The target was a bacterial ferredoxin family protein with this sequence: MTMASDTSSCKPDAGKWFPVINLSKCEGKQDCVEVCPYDVFEMQEMTSDEYKALNFAGKLKTWVHGRKKAYAVKADQCHACGLCVTACPEKAIKLAKV

The starting design was a helical minibinder of 82 residues: SPHHFAYKLKYNYNRYMNLIDMGKKTGEGKKVEEEVKKMMVKDAKKMIKEIKAMPPSEREEMRDFYVAMMRETVAMLNALVQ

Modelled complex:
């Protein structure tokens, strides 16, 4: 039970951390969308310019799995809970400080 | 219902904490971390759907409660594996 412990020094407000998605690793699975309480992520079609910028392995993976990827469209709503990092089977998501 | 949601959340949280304690005692922290992470993800998919189905007035409180418990669980998992 967390109510008896002081977590204020480790509890970031919204907008202090944001998720970074590695599009070469992302396979278009929507686990991050499903687990985020604040709807930070949305599945969107990757742009042609983004596809061209992928490394070879990323291009191949994208060709196999499709160009729909996860994007942090509401990154400012991220509360740094870590669920998206935990949930991604491809380990494509990391949290970064603003 | 918020009461049912809070009960399920506390039940899941207690399961995670029990496994983490077992991992500390047995020295199998990495195995326990992997198992608890799998459980957390599976549980989260269901619990987030329930939060989003709540009336807006109840949703905020339950979401805050959920996030606080999940942040603590992640912190305990990180400590377990150092």
């Amino acid at each position: 039970m967390t109510m008896a412990s002081d977590t204020s020094s480790c509890k970031p407000d919204a907008g202090k951390w944001f998720p970074v998605i590695n599009l070469s690793k992302c396979e278009g699975k929507q686990d991050c969308v499903e687990v985020c309480p604040y709807d930070v992520f949305e599945m969107q079609e990757m742009t042609s310019d983004e596809y061209k910028a992928l490394n070879f392995a990323g291009k191949l993976k994208t060709w196999v799995h499709g160009r729909k990827k996860a994007y942090a469209v509401k990154a400012d709503q991220c509360h740094a809970c870590g669920l998206c990092v935990t949930a991604c089977p491809e380990k494509a998501i990391k949290l970064a400080k603003v | 219902s918020p009461h049912h949601f809070a009960y399920k959340l506390k039940y899941n949280y207690n399961r995670y904490m029990n496994l983490i304690d077992m991992g500390k005692k047995t020295g199998e922290g990495k195995k326990v971390e992997e198992e608890v992470k799998k459980m957390m993800v599976k549980d989260a998919k269901k619990m987030i759907k329930e939060i989003k189905a709540m009336p807006p007035s109840e949703r905020e409180e339950m979401r805050d409660f959920y996030v606080a418990m999940m942040r603590e669980t992640v912190a305990m998992l990180n400590a377990l594996v150092q």

The site combined a nonpolar patch on the target (V35, P37, Y38, C81, L83, T86 and A87) with the acids D31, E34 and D39. The binder's second helix laid K37, V41, A44 and I48 against the patch, while its K45 and K52 formed salt bridges with target D31 and D39. Its third helix added packing through R63, Y66, V67, M70 and R71, and a hydrogen bond from D64 to target Y38. All structures and binding outcomes described here came from computation rather than experiment.

The first variant introduced K52->E + F65->R, and the result was a steep decline in predicted binding. Binder K52 had paired with target D39, and F65 had rested against target M3. Glutamate would face a like charge, a plausible cause, but the variant could not be placed reliably and either change might have been responsible.

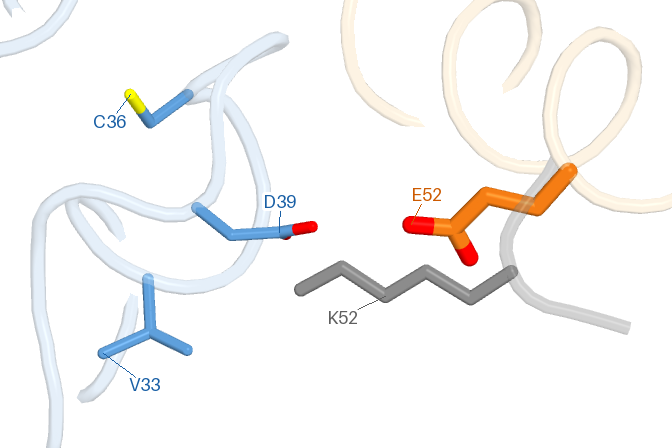
K52->E near target V33, C36 and D39, with the old side chain gray, the new one orange and target residues blue. The close-ups each come from a single predicted structure, whose polar contacts are dashed; the description keeps to bonds found in a majority of the models.

R63->F + V67->I in the binder: predicted to be much poorer than the starting design. Both original residues had touched target P37 and Y38, with V67 also reaching C81. No dependable binding mode emerged, so crowding by the rigid ring or the larger isoleucine remained only a possibility.

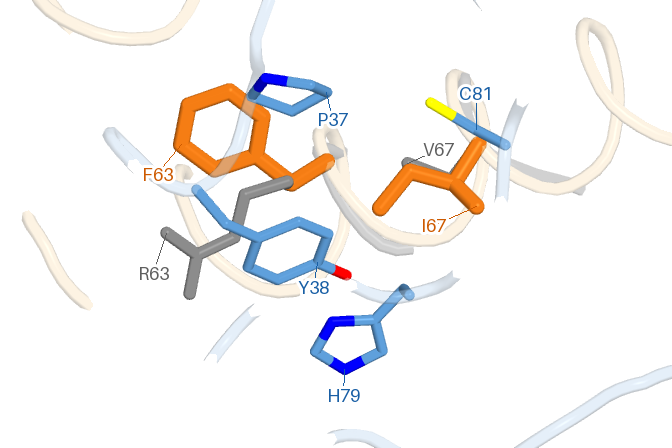
R63->F and V67->I laid onto the earlier pose, with target P37, Y38, H79 and C81.

With M69->N + R71->L, the binder was expected to grip the target about the same, and the changes were not kept. Position 69 made no lasting contact in either form. Leucine preserved the arginine's packing against target P12 and C81 and added K11, suggesting that position 71 could work without a charge.

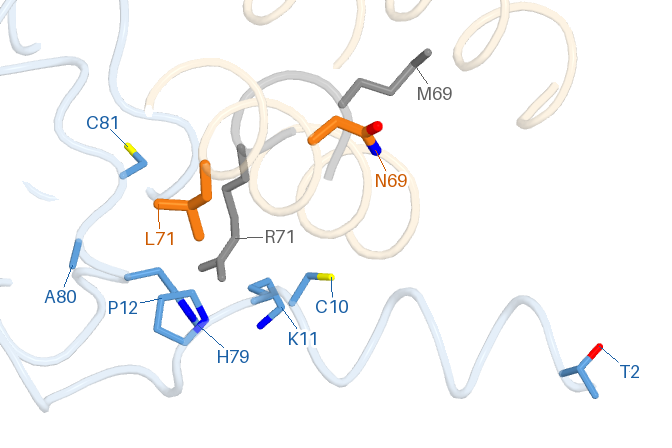
M69->N and R71->L, with target K11, P12 and C81.

Introducing A44->Q + Y66->E brought a decline in predicted binding. Glutamine still met target V35 and L83 and added a hydrogen bond to the V35 backbone. However, glutamate only grazed target P37, where tyrosine had covered P37 and L83, and the binder shifted. Trading an aromatic ring for a charge beside nonpolar residues may have outweighed the new bond.

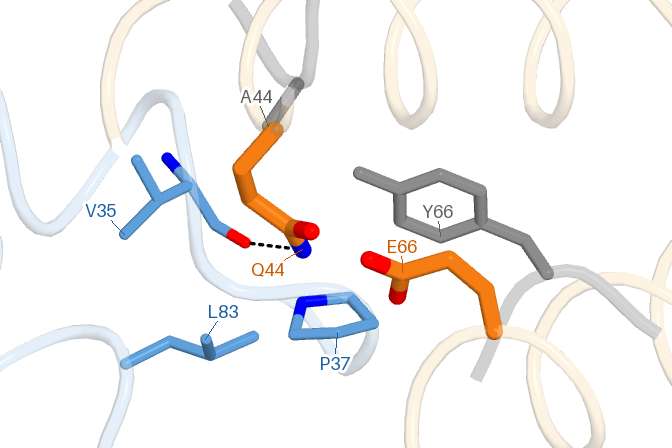
A44->Q and Y66->E, with target V35, P37 and L83.

V67->M + R71->M in the binder: a far poorer prediction than the starting design. The original pair had converged on target C81, with V67 also against P37 and Y38 and R71 against P12. The methionines gave no trustworthy complex, so nonpolar character alone appeared insufficient here.

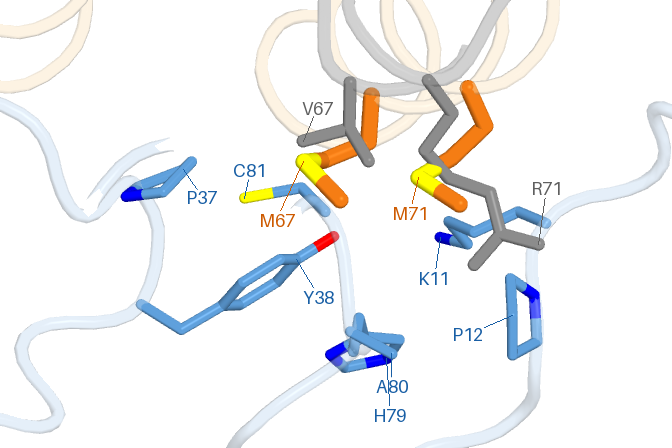
V67->M and R71->M, with target P12, P37, Y38 and C81.

With F65->Y + T73->I, the modelled grip was essentially unchanged, and the starting design stayed. Position 65 lost its contact with target M3, position 73 remained off the interface, and binder D64 gained a salt bridge to target K11. The M3 contact seemed dispensable.

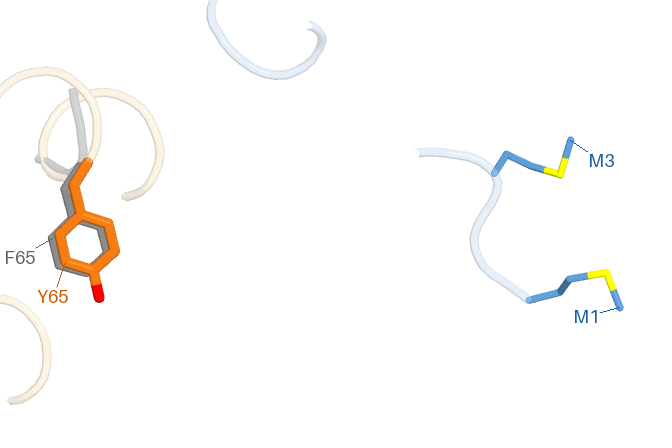
F65->Y, with target M1 and M3.

Introducing V41->P + K45->R produced a large drop in predicted binding, with no reliable placement on the target. Binder V41 had lain against target T86 and A87, while K45 had engaged target D31 and E34. Arginine preserved the charge, but proline lacks the amide hydrogen that a helix needs, making it the likelier, though unproven, cause.

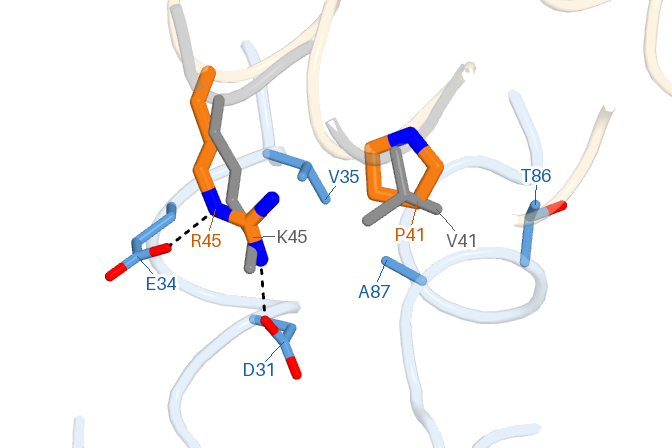
V41->P and K45->R, with target D31, E34, T86 and A87.

V41->A + R71->K in the binder: computed to be far weaker than the starting design. Alanine offered less surface to target T86 and A87, and lysine lacked arginine's flat guanidinium group near target P12 and C81. Either might have weakened the packing, but the complex was too uncertain to tell.

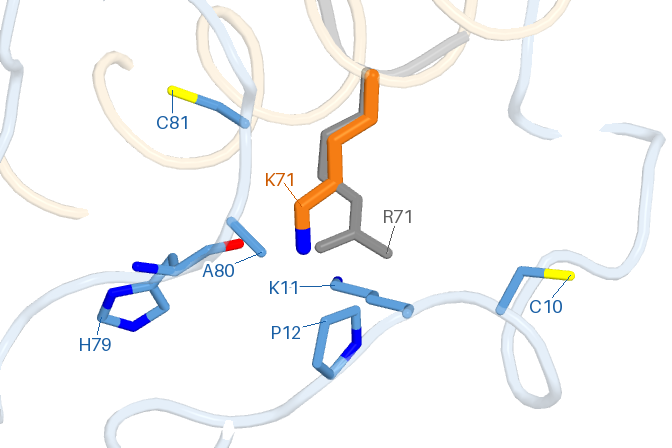
R71->K laid onto the earlier pose, with target C10, P12 and C81.

With D21->N + G23->A, the binder was predicted to grip better, and this became the best design so far. Both positions lay in the first helix, without steady target contact, although binder V74 now met target G82. Alanine favors a helix more than glycine does, so a steadier fold was one possible explanation.

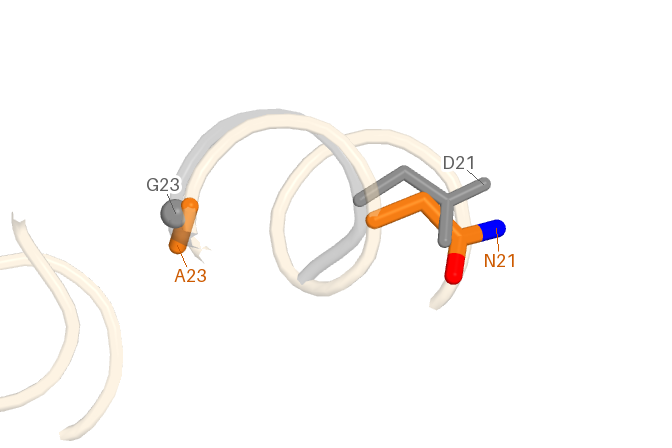
D21->N and G23->A, with the old binder laid onto the new pose and no target residue close enough to draw.

Adding L19->K + V67->A gave an improvement in predicted binding, and both changes were carried forward. Position 19, in the first helix, stayed clear of the target. Valine had by then touched target P12, P37 and Y38, whereas alanine touched only Y38, and binder V41 lost target T86. Fewer contacts did not explain the gain, though a small residue at 67 may have eased the fit, consistent with the poor isoleucine and methionine variants.

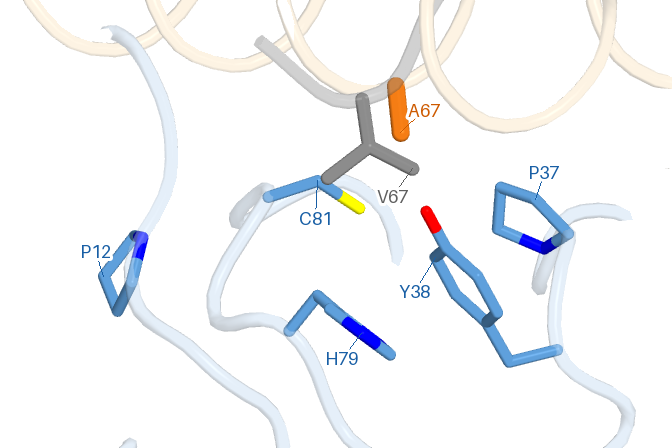
V67->A, with target P12, P37 and Y38.

K52->S + R71->I in the binder: expected to be far poorer than the best design so far. Serine gave up the charge that paired with target D39. Isoleucine could not reproduce the hydrogen bond that R71 now made to the backbone of target C10, alongside its packing on P12 and C81. No credible complex remained, and the two effects could not be separated.

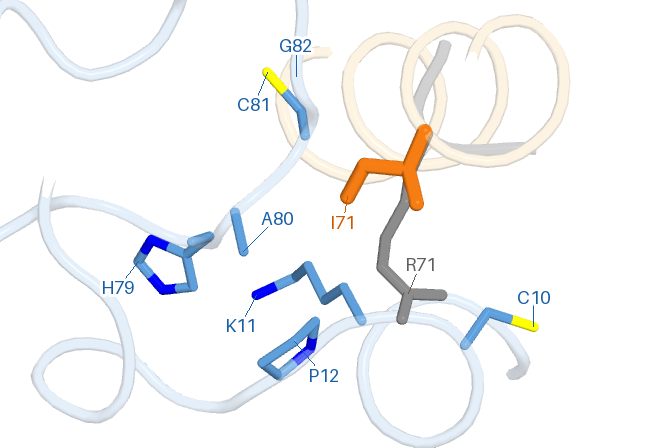
R71->I laid onto the earlier pose, with target C10, P12 and C81.

With D64->L + R71->W, the computed grip was much worse. Leucine stayed against target K11 and bonded to Y38 through the backbone, but offered no polar side chain. Tryptophan covered target C10, P12 and C81 without arginine's hydrogen bond, and binder A67 lost target Y38. Lost polarity at 64 or excess bulk at 71 may have been to blame.

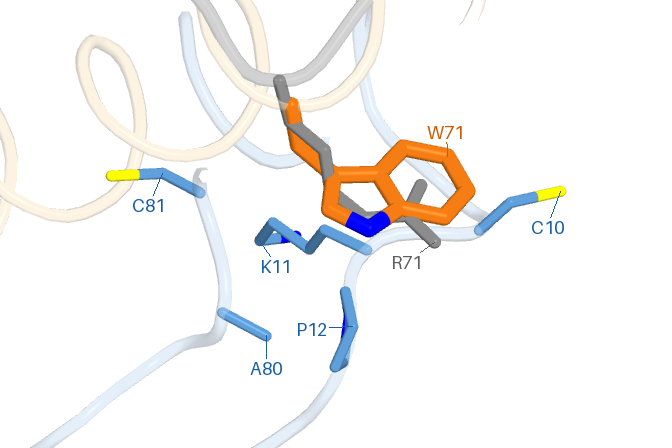
R71->W, with target C10, P12 and C81.

Introducing K45->A + R63->V led to a sharp fall in predicted binding and left the binder without a convincing position. Binder K45 had bridged to target D31 and E34, and R63 had stretched across target P37 and Y38. Short, uncharged replacements presumably could not serve both roles.

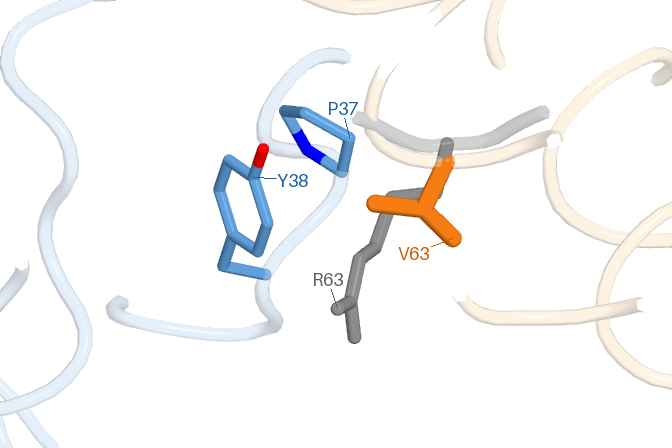
R63->V, with target P37 and Y38.

F65->M + A68->L in the binder: predicted to be on par with the best design so far, and not retained. Position 65 lost its contact with target T7, while position 68 went from brushing T7 to resting on target M3. Contacts near the target's amino terminus again seemed to matter little.

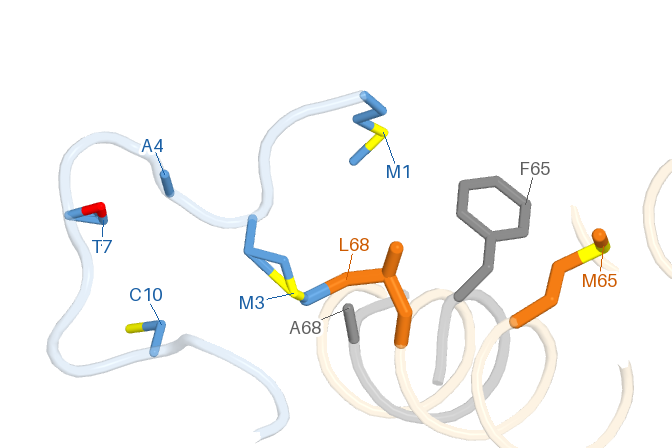
F65->M and A68->L, with target M3 and T7.

With K37->V + K45->Y, the binder was modelled as gripping far less well. Valine kept the contact with target T86, but tyrosine only skimmed target E34, where lysine had formed salt bridges to both D31 and E34. The binder also moved, suggesting that the charge at 45 had helped anchor it.

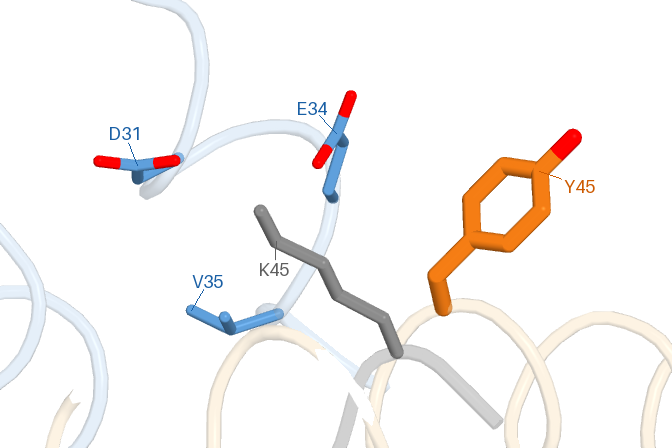
K45->Y, with target D31, E34 and V35.

Introducing D64->Q + V74->Q yielded no appreciable shift in predicted binding, so neither was kept. Binder Q64 held on to the aspartate's partners, hydrogen bonding to target K11 and, through the backbone, to Y38. At 74, packing against target G82 gave way to hydrogen bonds with its backbone and with T86. The new bonds perhaps only repaid the cost of removing water from these groups.

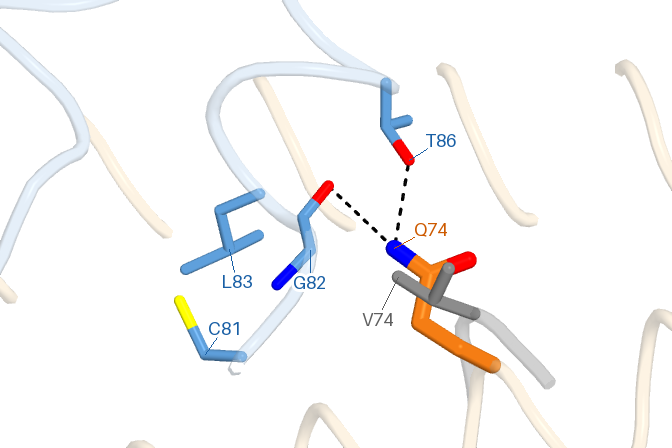
V74->Q, with target G82, L83 and T86.

P2->S + L9->A in the binder: predicted to be better than the best design so far, which it replaced. Neither first-helix position had steady contact with the target, before or after. Binder V41 and A44 regained target T86 and L83, while K45 lost its bridge to target E34 and Y66 its packing on target P37 and L83. The effect was presumably indirect, as these mixed shifts did not explain it.

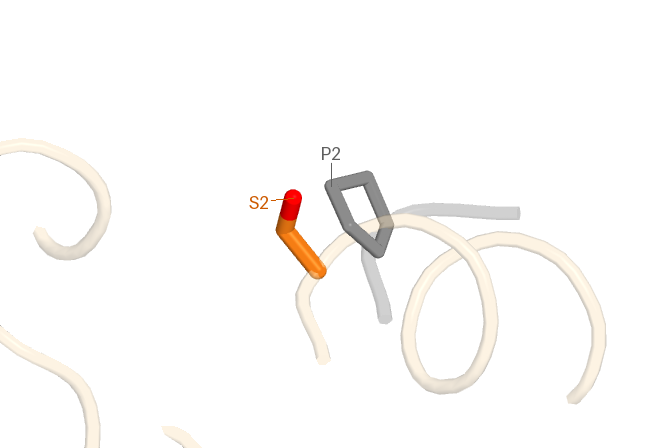
P2->S, with no target residue close enough to draw.

With Y66->E + V74->Y, the expected grip weakened. Position 66 lost its faint contact with target L83, while tyrosine at 74 met target G82 as valine had. Binder D64 also lost its salt bridge to target K11, and A67 its contact with target P37. Both variants carrying E66 had declined, hinting that an acid suited that position poorly.

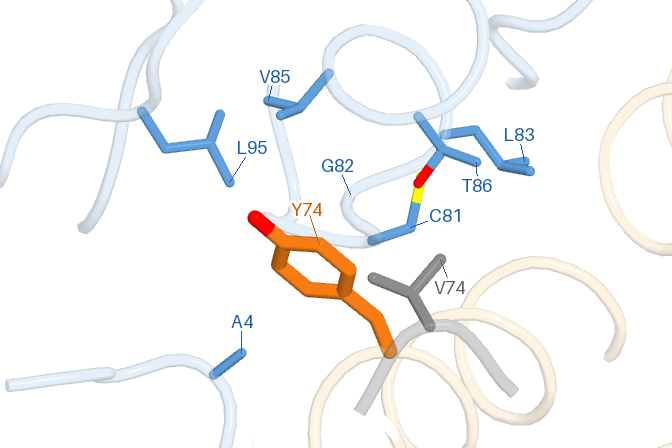
V74->Y, with target G82, L83 and T86.

Introducing D64->K + M70->F caused a decline in predicted binding. Lysine abandoned the aspartate's salt bridge to target K11 and hydrogen bond to Y38, plausibly through repulsion from K11. Phenylalanine kept methionine's contact with target L83 and added T86, but binder A44 lost target V35 and L83, so the ring may also have displaced its neighbors.

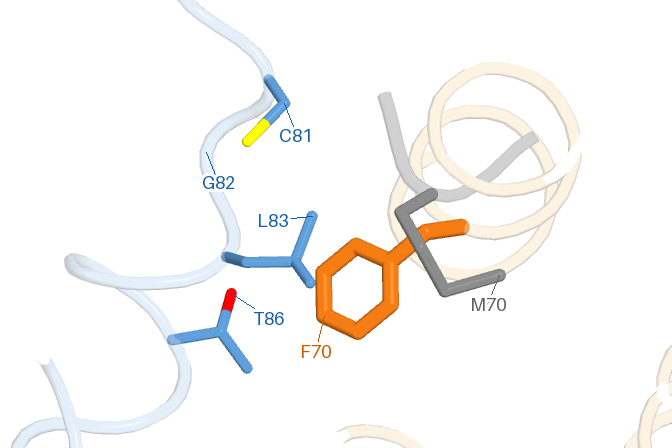
M70->F, with target C81, G82, L83 and T86.

The best design overall carried P2->S + L9->A + L19->K + D21->N + G23->A + V67->A. It had a confidently modelled interface and was predicted to bind far better than the start.

Its sequence was: SSHHFAYKAKYNYNRYMNKINMAKKTGEGKKVEEEVKKMMVKDAKKMIKEIKAMPPSEREEMRDFYAAMMRETVAMLNALVQ

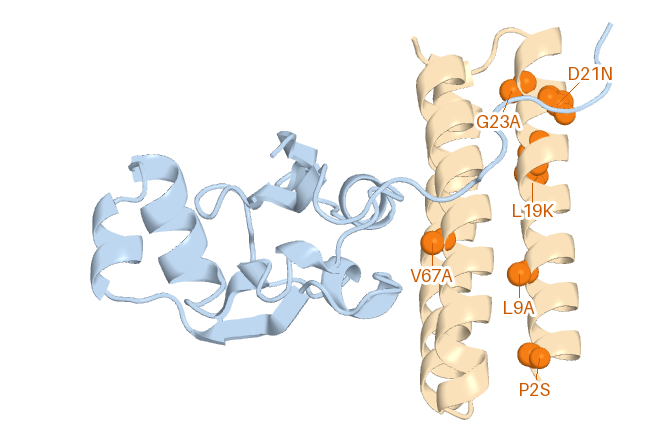
The final complex, with the target pale blue, the binder pale orange and side chains that differ from the start as orange spheres.

The predictions favored a binder with a nonpolar center and complementary charges around it. V41, A44, I48 and M70 covered the target's V35, P37, L83, T86 and A87, flanked by binder K37 and V74. A long side chain at 63 and a small one at 67 suited target P37 and Y38. Lysines at 45 and 52 matched target D31 and D39, and aspartate or glutamine at 64 served target K11 and Y38. Arginine at 71 lay against target P12 and C81 and bonded to the backbone at C10 and H79, although leucine was tolerated there.

Variants fared worse in the predictions when they removed the positive charge at 45 or 52, put proline or alanine at 41, replaced R63, enlarged 67, or placed glutamate at 66 or leucine or lysine at 64. Because changes came in pairs, each of these warnings remained an inference. Extra contacts alone did not ensure a better prediction, and every retained change except V67->A lay in the first helix, outside the interface.